The target is a hexapeptide repeat containing transferase from Methylobacterium.

Target sequence: MSDKDMHIVIESNCRFDVGEHVRLSMANIYVGPSSILRIGDRTGFTGLVHLNPVEAKAIEIGTDCSIASGVWMTTSDFHSIVTRDTGQRLNPAKPVRVGNHVWIANHATLLKGSVVGDNAIIGAHAVVTGTVPPHCVAAGNPARIVREDVTWRPDLI

Starting minibinder sequence: MKIYHLSEKVFNKILEKAKKLPKGEKRTIYYESNGRILQVDIEKDESGTLRLIFKNSSSIDKKEIDL

Predicted starting complex, target first:
Amino acid sequence: MSDKDMHIVIESNCRFDVGEHVRLSMANIYVGPSSILRIGDRTGFTGLVHLNPVEAKAIEIGTDCSIASGVWMTTSDFHSIVTRDTGQRLNPAKPVRVGNHVWIANHATLLKGSVVGDNAIIGAHAVVTGTVPPHCVAAGNPARIVREDVTWRPDLI
Amino acid sequence: MKIYHLSEKVFNKILEKAKKLPKGEKRTIYYESNGRILQVDIEKDESGTLRLIFKNSSSIDKKEIDL
């Protein structure tokens, strides 16, 4: 499998919404049954990314985001953790939501239930498992807020 | 579970067909791979967002294949 190619795996009854001027060229995308991938206007992906909305959940990415190479997003743990007595599943799938004007740096991971607010920045190699508020930098594994009251620009000034 | 592998070339052709739609319009296209037919409902909404809905199709005349 060449890193230069887009590889898209589609199951039935799934949806892919693509805004205007989206830049997506190197991706491994798996959209599971009844699952949704949505990418807003002008969002760009600068290298190989992995986007896996499964288990009838959505990955939604807003407008004007910059998402770097090696980023992973998934709605599922791909296996069930169950109680010993009743078999009740403890780790259901959850959607992933990324707002507008979000910068996600190289090799960050957004796990099920991640919510990243507008204008937030996710540091390289961060692992997000919950909510990153707007205008914050989150970093680390698990990701923690390391700066507040910020934004970012694509240009070097 | 039905799994379809779309190359970049095929995916881009589907996107190009969707881009040509007027806003608010819908169209169905059919893609054949490995003897199976994938129905793709394409739509451009009022904001210009392209929507691709992938469905398994079981009863279509082979001469109606778009891709």

All structures and outcomes here reflect how a structure prediction model saw the interface, and none was measured in a lab.

## Mutant 1: K19R

Binder Lys19, in the first helix, had no lasting contact with the target. With arginine there, the mutant scored above the starting design and became the parent, the design on which the next swap was made. Arg19 kept the positive charge and likewise found no steady partner, so the contacts did not explain the gain.

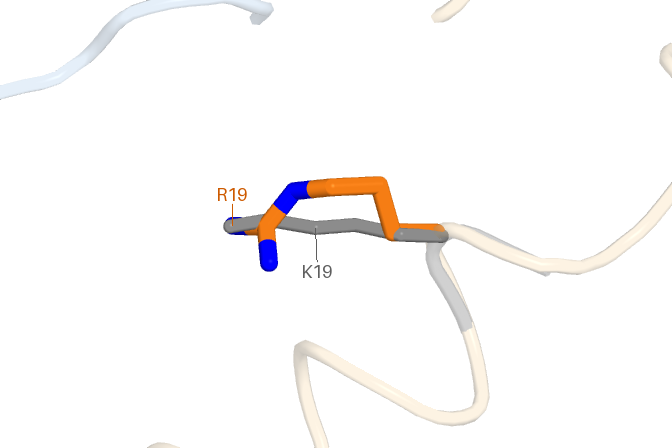
K19R, with no target residue near enough to draw; close-ups show the old side chain in gray, the new one in orange and target residues in blue. The close-ups each come from a single predicted structure, whose polar contacts are dashed; only those that persist from model to model count as bonds in the text.

## Mutant 2: I3K

Ile3, in the binder's N-terminal loop, lay against target Glu11. Computed binding went up with lysine, and I3K was carried forward. Lys3 reached target Val9 and Tyr30 as well as Glu11. Its long chain probably covered more surface, and its charge may have suited the nearby glutamate, although no salt bridge appeared.

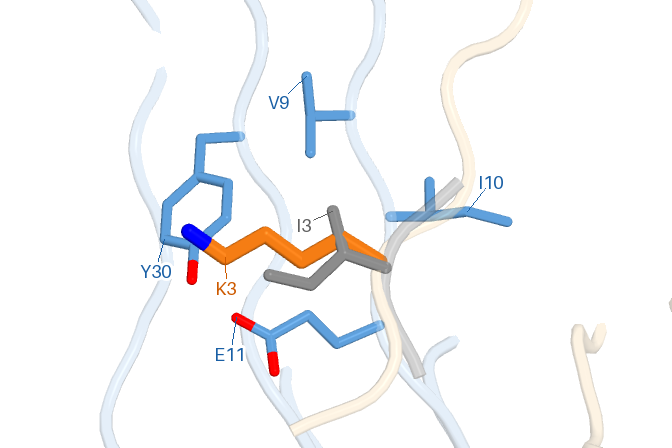
I3K with target Val9, Ile10, Glu11 and Tyr30.

## Mutant 3: N56K

Asn56, in the binder's fourth strand, only grazed target Ser12. The lysine mutant ranked about level with the parent and was not kept. Lys56 brushed Ser12 just as lightly, which suggested that the added charge had little to engage.

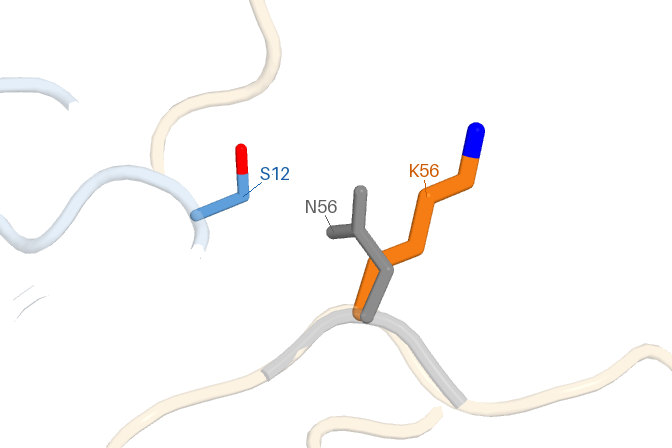
N56K with target Ser12.

## Mutant 4: F54Q

Binder Phe54, also in the fourth strand, rested against target Ile10 and Cys14 and formed backbone hydrogen bonds with Asn13 and Cys14. Glutamine was strongly disfavored by the calculation, which could no longer place the binder reliably. Glutamine can make the same backbone bonds, so the likely cause was the loss of an aromatic ring from a nonpolar patch.

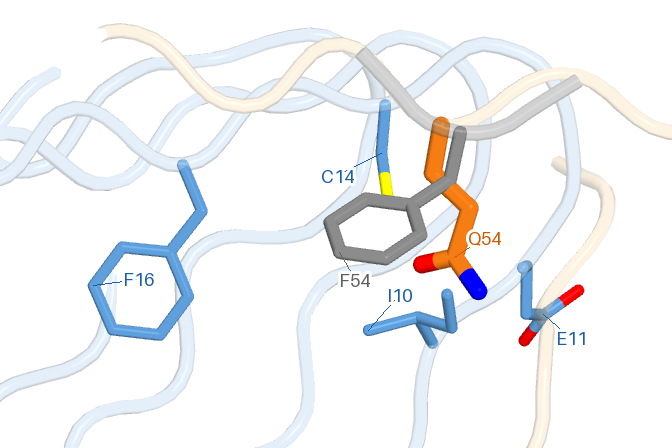
F54Q laid onto the parent's pose, with target Ile10, Glu11, Cys14 and Phe16.

## Mutant 5: L50W

Leu50, in the binder's fourth strand, paired with target Val18 through a backbone hydrogen bond. The tryptophan mutant scored far below the parent, and its position on the target was uncertain. The large indole may have had no room beside the paired strands.

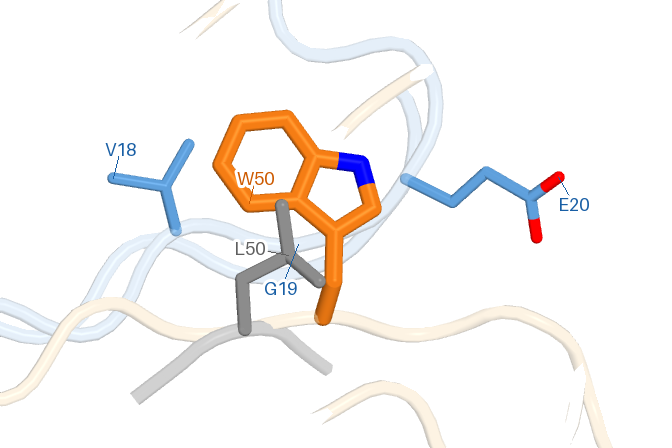
L50W with target Val18, Gly19 and Glu20.

## Mutant 6: L52I

Binder Leu52 continued that pairing with a backbone hydrogen bond to target Phe16. Isoleucine left computed binding essentially unchanged, and the parent stayed. The bond survived. Binder Thr49 replaced Arg51 in lying against target Asp17, and binder Phe54 picked up target Phe16. An aliphatic side chain of the same size apparently served equally well.

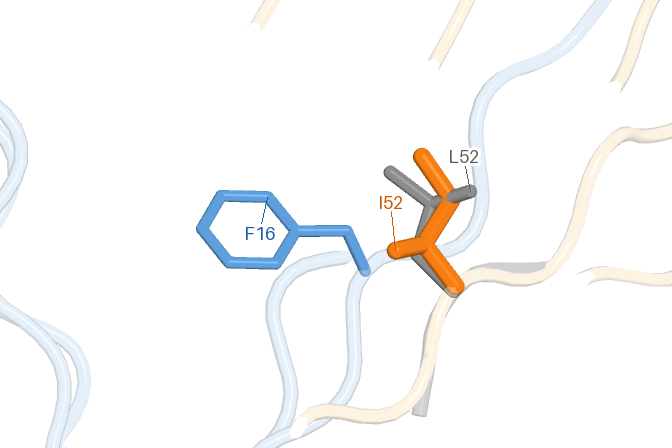
L52I with target Phe16.

## Mutant 7: L6K and F54D

Leu6, in the binder's first strand, made a backbone hydrogen bond to target Ile8 and nestled against Ile8 and Ile10. Binder Phe54 covered target Ile10 and Cys14. With lysine and aspartate in their places, the mutant ranked far worse and had no dependable bound structure. Both swaps put a charge beside hydrophobic Ile10, a plausible cause, but their shares could not be separated.

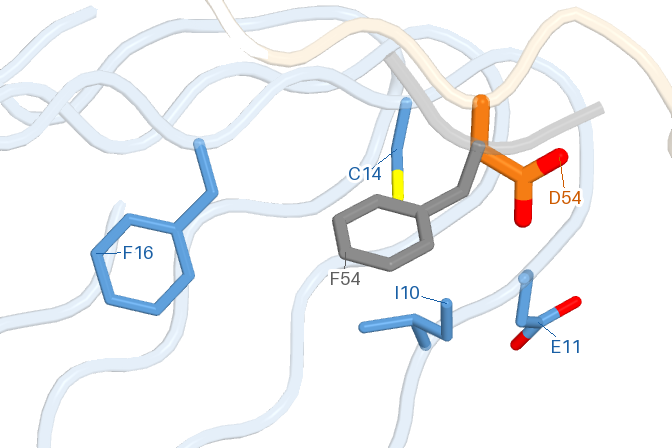
F54D laid onto the parent's pose, with target Ile10, Glu11, Cys14 and Phe16.

## Mutant 8: L52Y

Binder Leu52, the backbone partner of target Phe16, was next changed to tyrosine. This mutant was expected to be a much weaker binder, and the prediction did not settle on a placement. Since isoleucine had been tolerated, the ring's bulk or its polar hydroxyl was the likely problem.

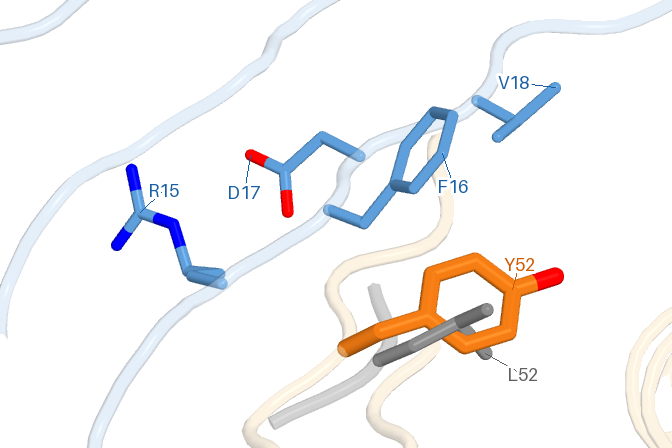
L52Y laid onto the parent's pose, with target Arg15, Phe16, Asp17 and Val18.

## Mutant 9: L6D

Here aspartate alone replaced binder Leu6, which sat against target Ile8 and Ile10. Computed binding went down sharply, leaving no trustworthy model of the complex. Burying a carboxylate against two isoleucines is costly, and aspartate is also a poor strand former. Either could have undone the pairing with Ile8.

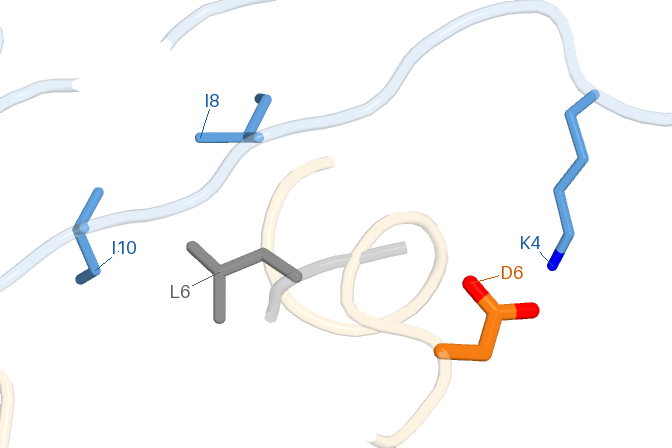
L6D laid onto the parent's pose, with target Lys4, Ile8 and Ile10.

## Mutant 10: K3H and F11Y

Binder Lys3 touched target Val9, Glu11 and Tyr30, while Phe11, in the binder's first helix, sat among target Met6, Ile8 and Phe16. The histidine and tyrosine pair was heavily disfavored by the calculation, and the binding mode became unclear. Histidine may have lacked lysine's reach, or the tyrosine hydroxyl may have been stranded among nonpolar groups. Neither swap was tested alone.

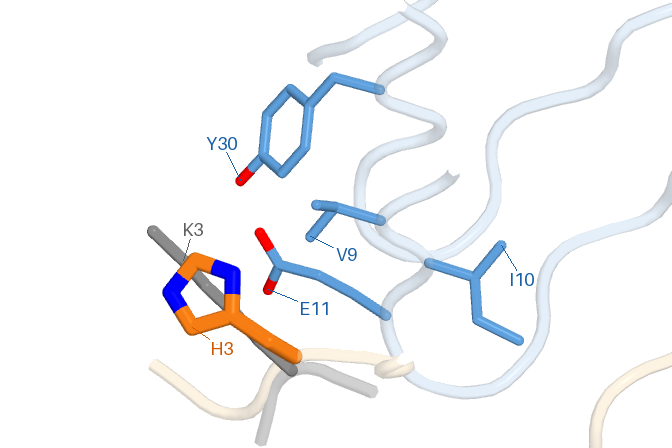
K3H laid onto the parent's pose, with target Val9, Ile10, Glu11 and Tyr30.

## Mutant 11: M1S and D45T

In the parent, binder Met1 only skimmed target Glu11, and Asp45, in the binder's third strand, had no persistent target contact. With serine and threonine, the mutant ranked better and became the new parent, carrying K19R, I3K, M1S and D45T.

Ser1 hydrogen-bonded to Glu11, while Thr45 stayed clear of the target. Binder His5 gained a hydrogen bond to target His7, binder Thr49 met target Asp17, and binder Arg51 was no longer close to the like-charged target Arg38. A small polar residue plausibly suited Glu11 better than methionine did, but the gain belonged to the two swaps together.

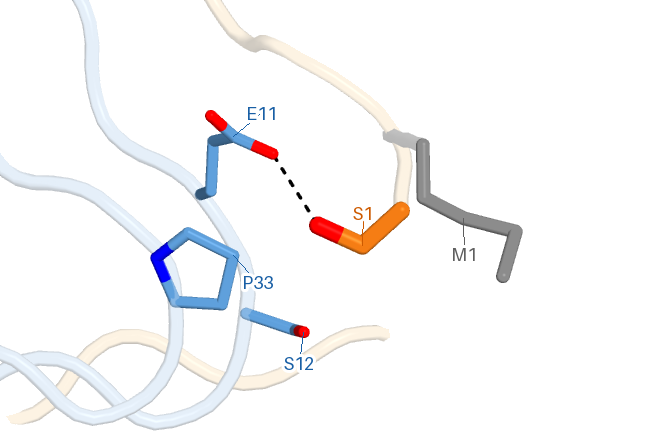
M1S with target Glu11, Ser12 and Pro33.

## Mutant 12: E8K

Glu8, in the binder's first helix, leaned on target Met6. Reversing its charge gave about the same score as the parent, and the swap was dropped. Lys8 touched target Met1, Asp3 and Met6 and made hydrogen bonds involving the backbone with Asp3 and Ser25. Binder Lys9 also bonded to Asp3. These additions lay mostly at the target's N-terminal end, which may have been too mobile for them to count.

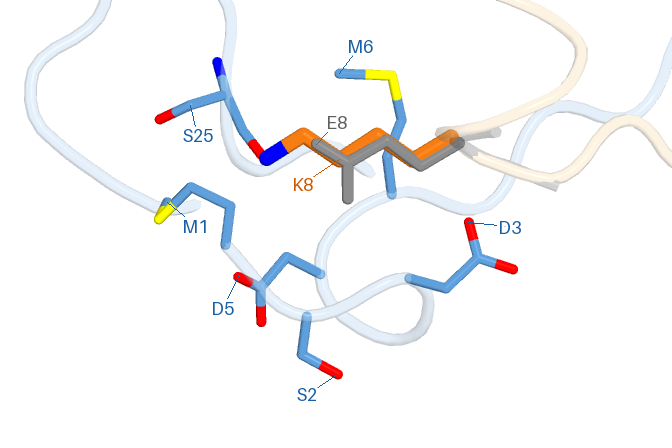
E8K with target Met1, Ser2, Asp3, Asp5, Met6 and Ser25.

## Mutant 13: F11W and L50V

Binder Phe11, set against target Met6, Ile8 and Phe16, became tryptophan, and binder Leu50, the backbone partner of target Val18, became valine. The calculation showed no clear preference, so the parent stood. Trp11 kept all three neighbors and extended to Val18, and Val50 preserved the backbone bond. However, binder Leu15 lost Val18, and binder His5 lost its bond to target His7. The larger ring may simply have taken over from Leu15.

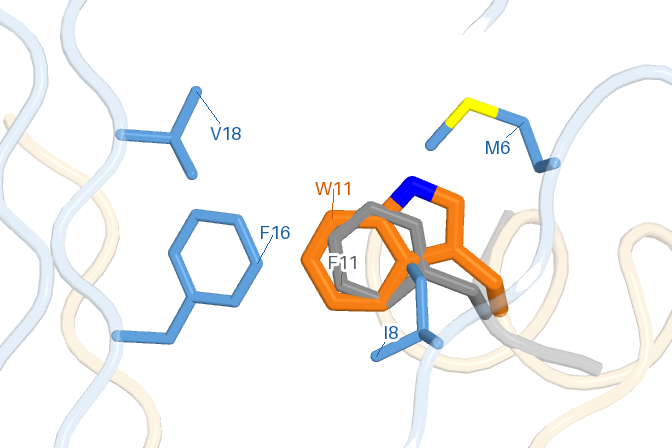
F11W with target Met6, Ile8, Phe16 and Val18.

## Mutant 14: L50V

Valine was then tried alone in place of binder Leu50, opposite target Val18. The mutant ranked alongside the parent and was not adopted. The backbone bond held, and binder Arg19 gained a hydrogen bond to the backbone of target Gly19. This also suggested that the previous result had not concealed a large gain and a large loss canceling out.

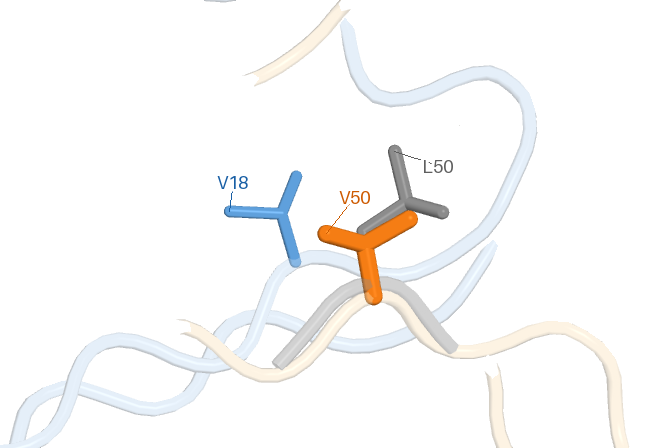
L50V with target Val18.

## Mutant 15: L50A

Alanine trimmed binder Leu50, still paired with target Val18, down to a methyl group. Computed binding held steady, and leucine was retained. The Val18 bond remained, and binder Arg19 again reached the target's Gly19 backbone. With leucine, valine and alanine all tolerated and tryptophan not, this position seemed to contribute through its backbone while limiting side-chain size.

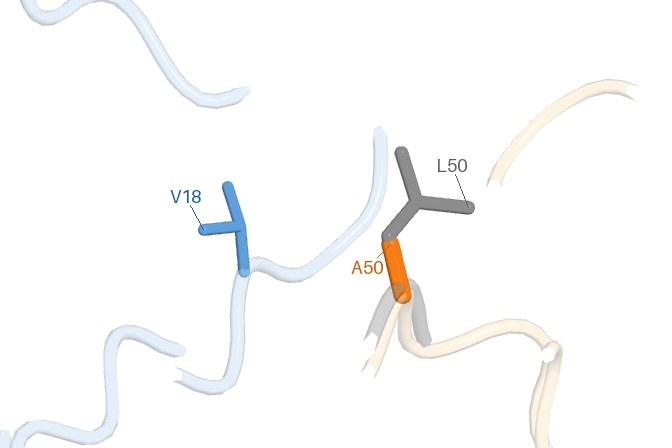
L50A with target Val18.

## Mutant 16: T49Y

Thr49, in the binder's fourth strand, abutted target Asp17. The tyrosine mutant scored on a par with the parent and was set aside. Tyr49 spread across target Asp17, Val18, Gly19, Arg38 and Gly40. Binder Arg19 formed a salt bridge with target Glu20, and binder Leu52 settled against target Phe16. Meanwhile, binder Arg51 came near target Arg38 again, and the bond from binder His5 to target His7 disappeared. Those costs may have offset the wider footprint.

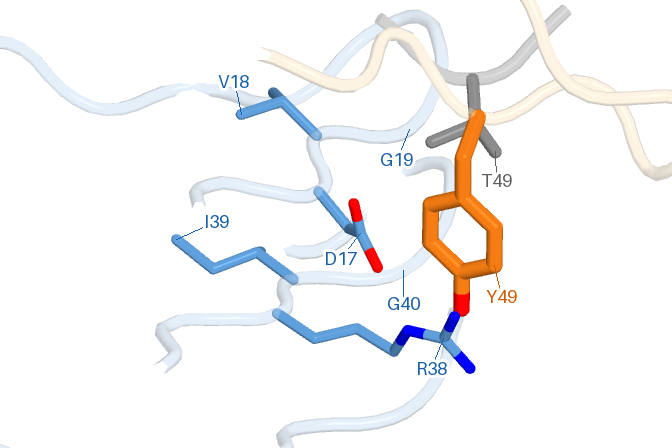
T49Y with target Asp17, Val18, Gly19, Arg38, Ile39 and Gly40.

## Mutant 17: K2M and F11W

Lys2, in the binder's N-terminal loop, made only glancing contact with target Ile10, Glu11 and Ser12, and binder Phe11 faced target Met6, Ile8 and Phe16. With methionine and tryptophan, the mutant was expected to bind about as well as the parent, which was kept. Met2 stayed just as peripheral, and Trp11 had the same neighbors as phenylalanine. Binder Leu15 again lost target Val18. The site appeared to accept a larger ring without rewarding it.

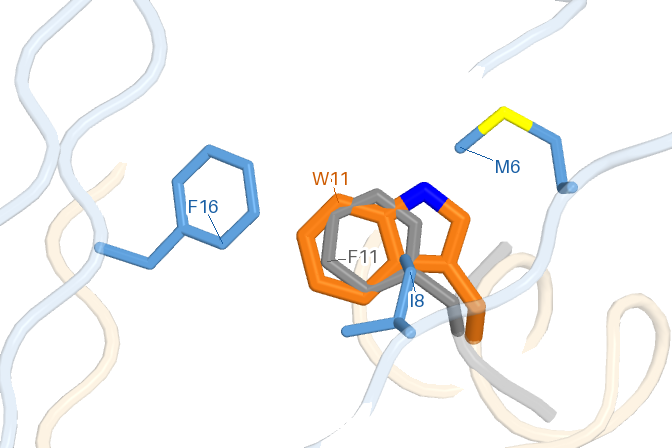
F11W with target Met6, Ile8 and Phe16.

## Mutant 18: F11W and R51V

Tryptophan again replaced binder Phe11 beside target Met6, Ile8 and Phe16, and valine replaced Arg51 in the binder's fourth strand. Arg51 had lain across target Arg15 and Asp17, forming a salt bridge with Asp17 despite the like charge of Arg15. The mutant scored below the parent.

Val51 still touched both residues but could not form the bridge. Trp11 reached target Val18 and binder Leu52 met target Phe16, while binder Leu15 and Thr49 lost Val18 and Asp17, respectively. Because F11W had appeared in two neutral mutants, the missing bridge was the likelier cause, though R51V was not tested alone.

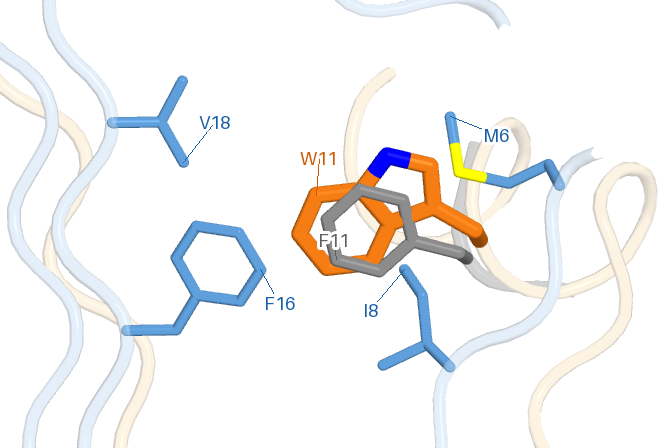
F11W with target Met6, Ile8, Phe16 and Val18.

## Mutant 19: R51V and N56P

Binder Arg51, salt-bridged to target Asp17, became valine, and binder Asn56, in faint contact with target Ser12, became proline. This pair ranked far worse than the parent and yielded no convincing placement. Besides the loss of the bridge, proline removes a backbone NH and fits poorly in strands, so it may have distorted the fourth strand. The effect of each swap remained unresolved.

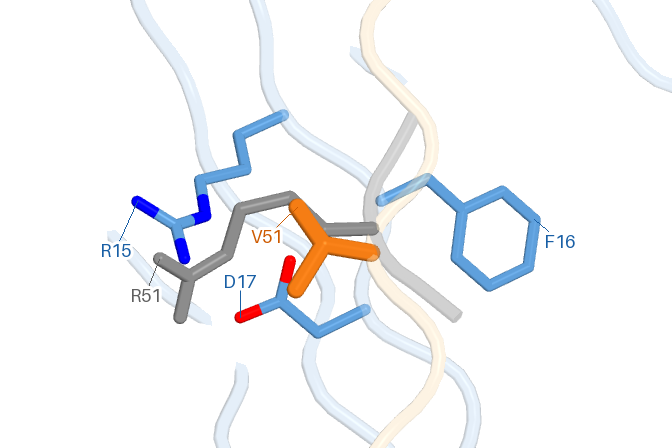
R51V with target Arg15, Phe16 and Asp17.

## The final design

Mutant 11 was the best overall, carrying M1S, I3K, K19R and D45T. It ranked far better than the starting design, and its interface was predicted with confidence.

Final sequence: SKKYHLSEKVFNKILEKARKLPKGEKRTIYYESNGRILQVDIEKTESGTLRLIFKNSSSIDKKEIDL

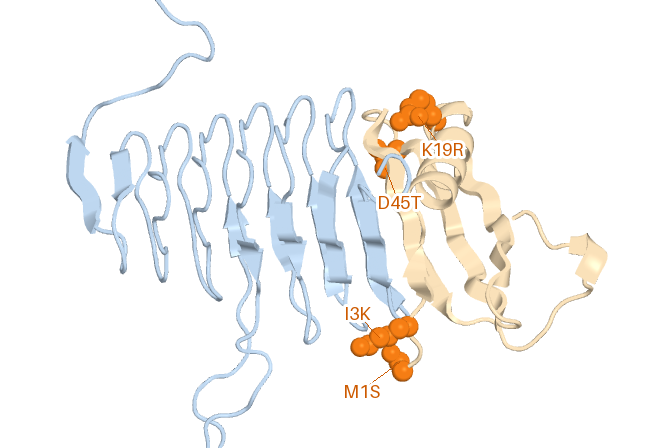
The final complex, with the target in pale blue, the binder in pale orange and the side chains that differ from the start as orange spheres.

## What the target wants from a binder

The predictions favored backbone pairing along two target strands. Binder Tyr4 and Leu6 paired with target Ile10 and Ile8, and binder Leu50, Leu52 and Phe54 paired with target Val18, Phe16 and the Asn13–Cys14 stretch.

Against the target's nonpolar side chains, they favored hydrophobic residues of suitable size at these binder positions: leucine at 6, phenylalanine at 54, phenylalanine or tryptophan at 11, leucine or isoleucine at 52, and a small to medium aliphatic residue at 50. Around that core, they favored lysine at 3, probably arginine at 51 for target Asp17, and possibly serine at 1 for target Glu11. Arg19 helped for no visible reason, and Thr45 was never separated from Ser1.

The calculation disfavored polar or charged replacements at binder positions 6 and 54, tryptophan at 50 and tyrosine at 52. Histidine at 3, tyrosine at 11 and proline at 56 were suspect, but were seen only alongside other swaps. Extra contacts at the margins, from positions 8 and 49, did not raise predicted binding.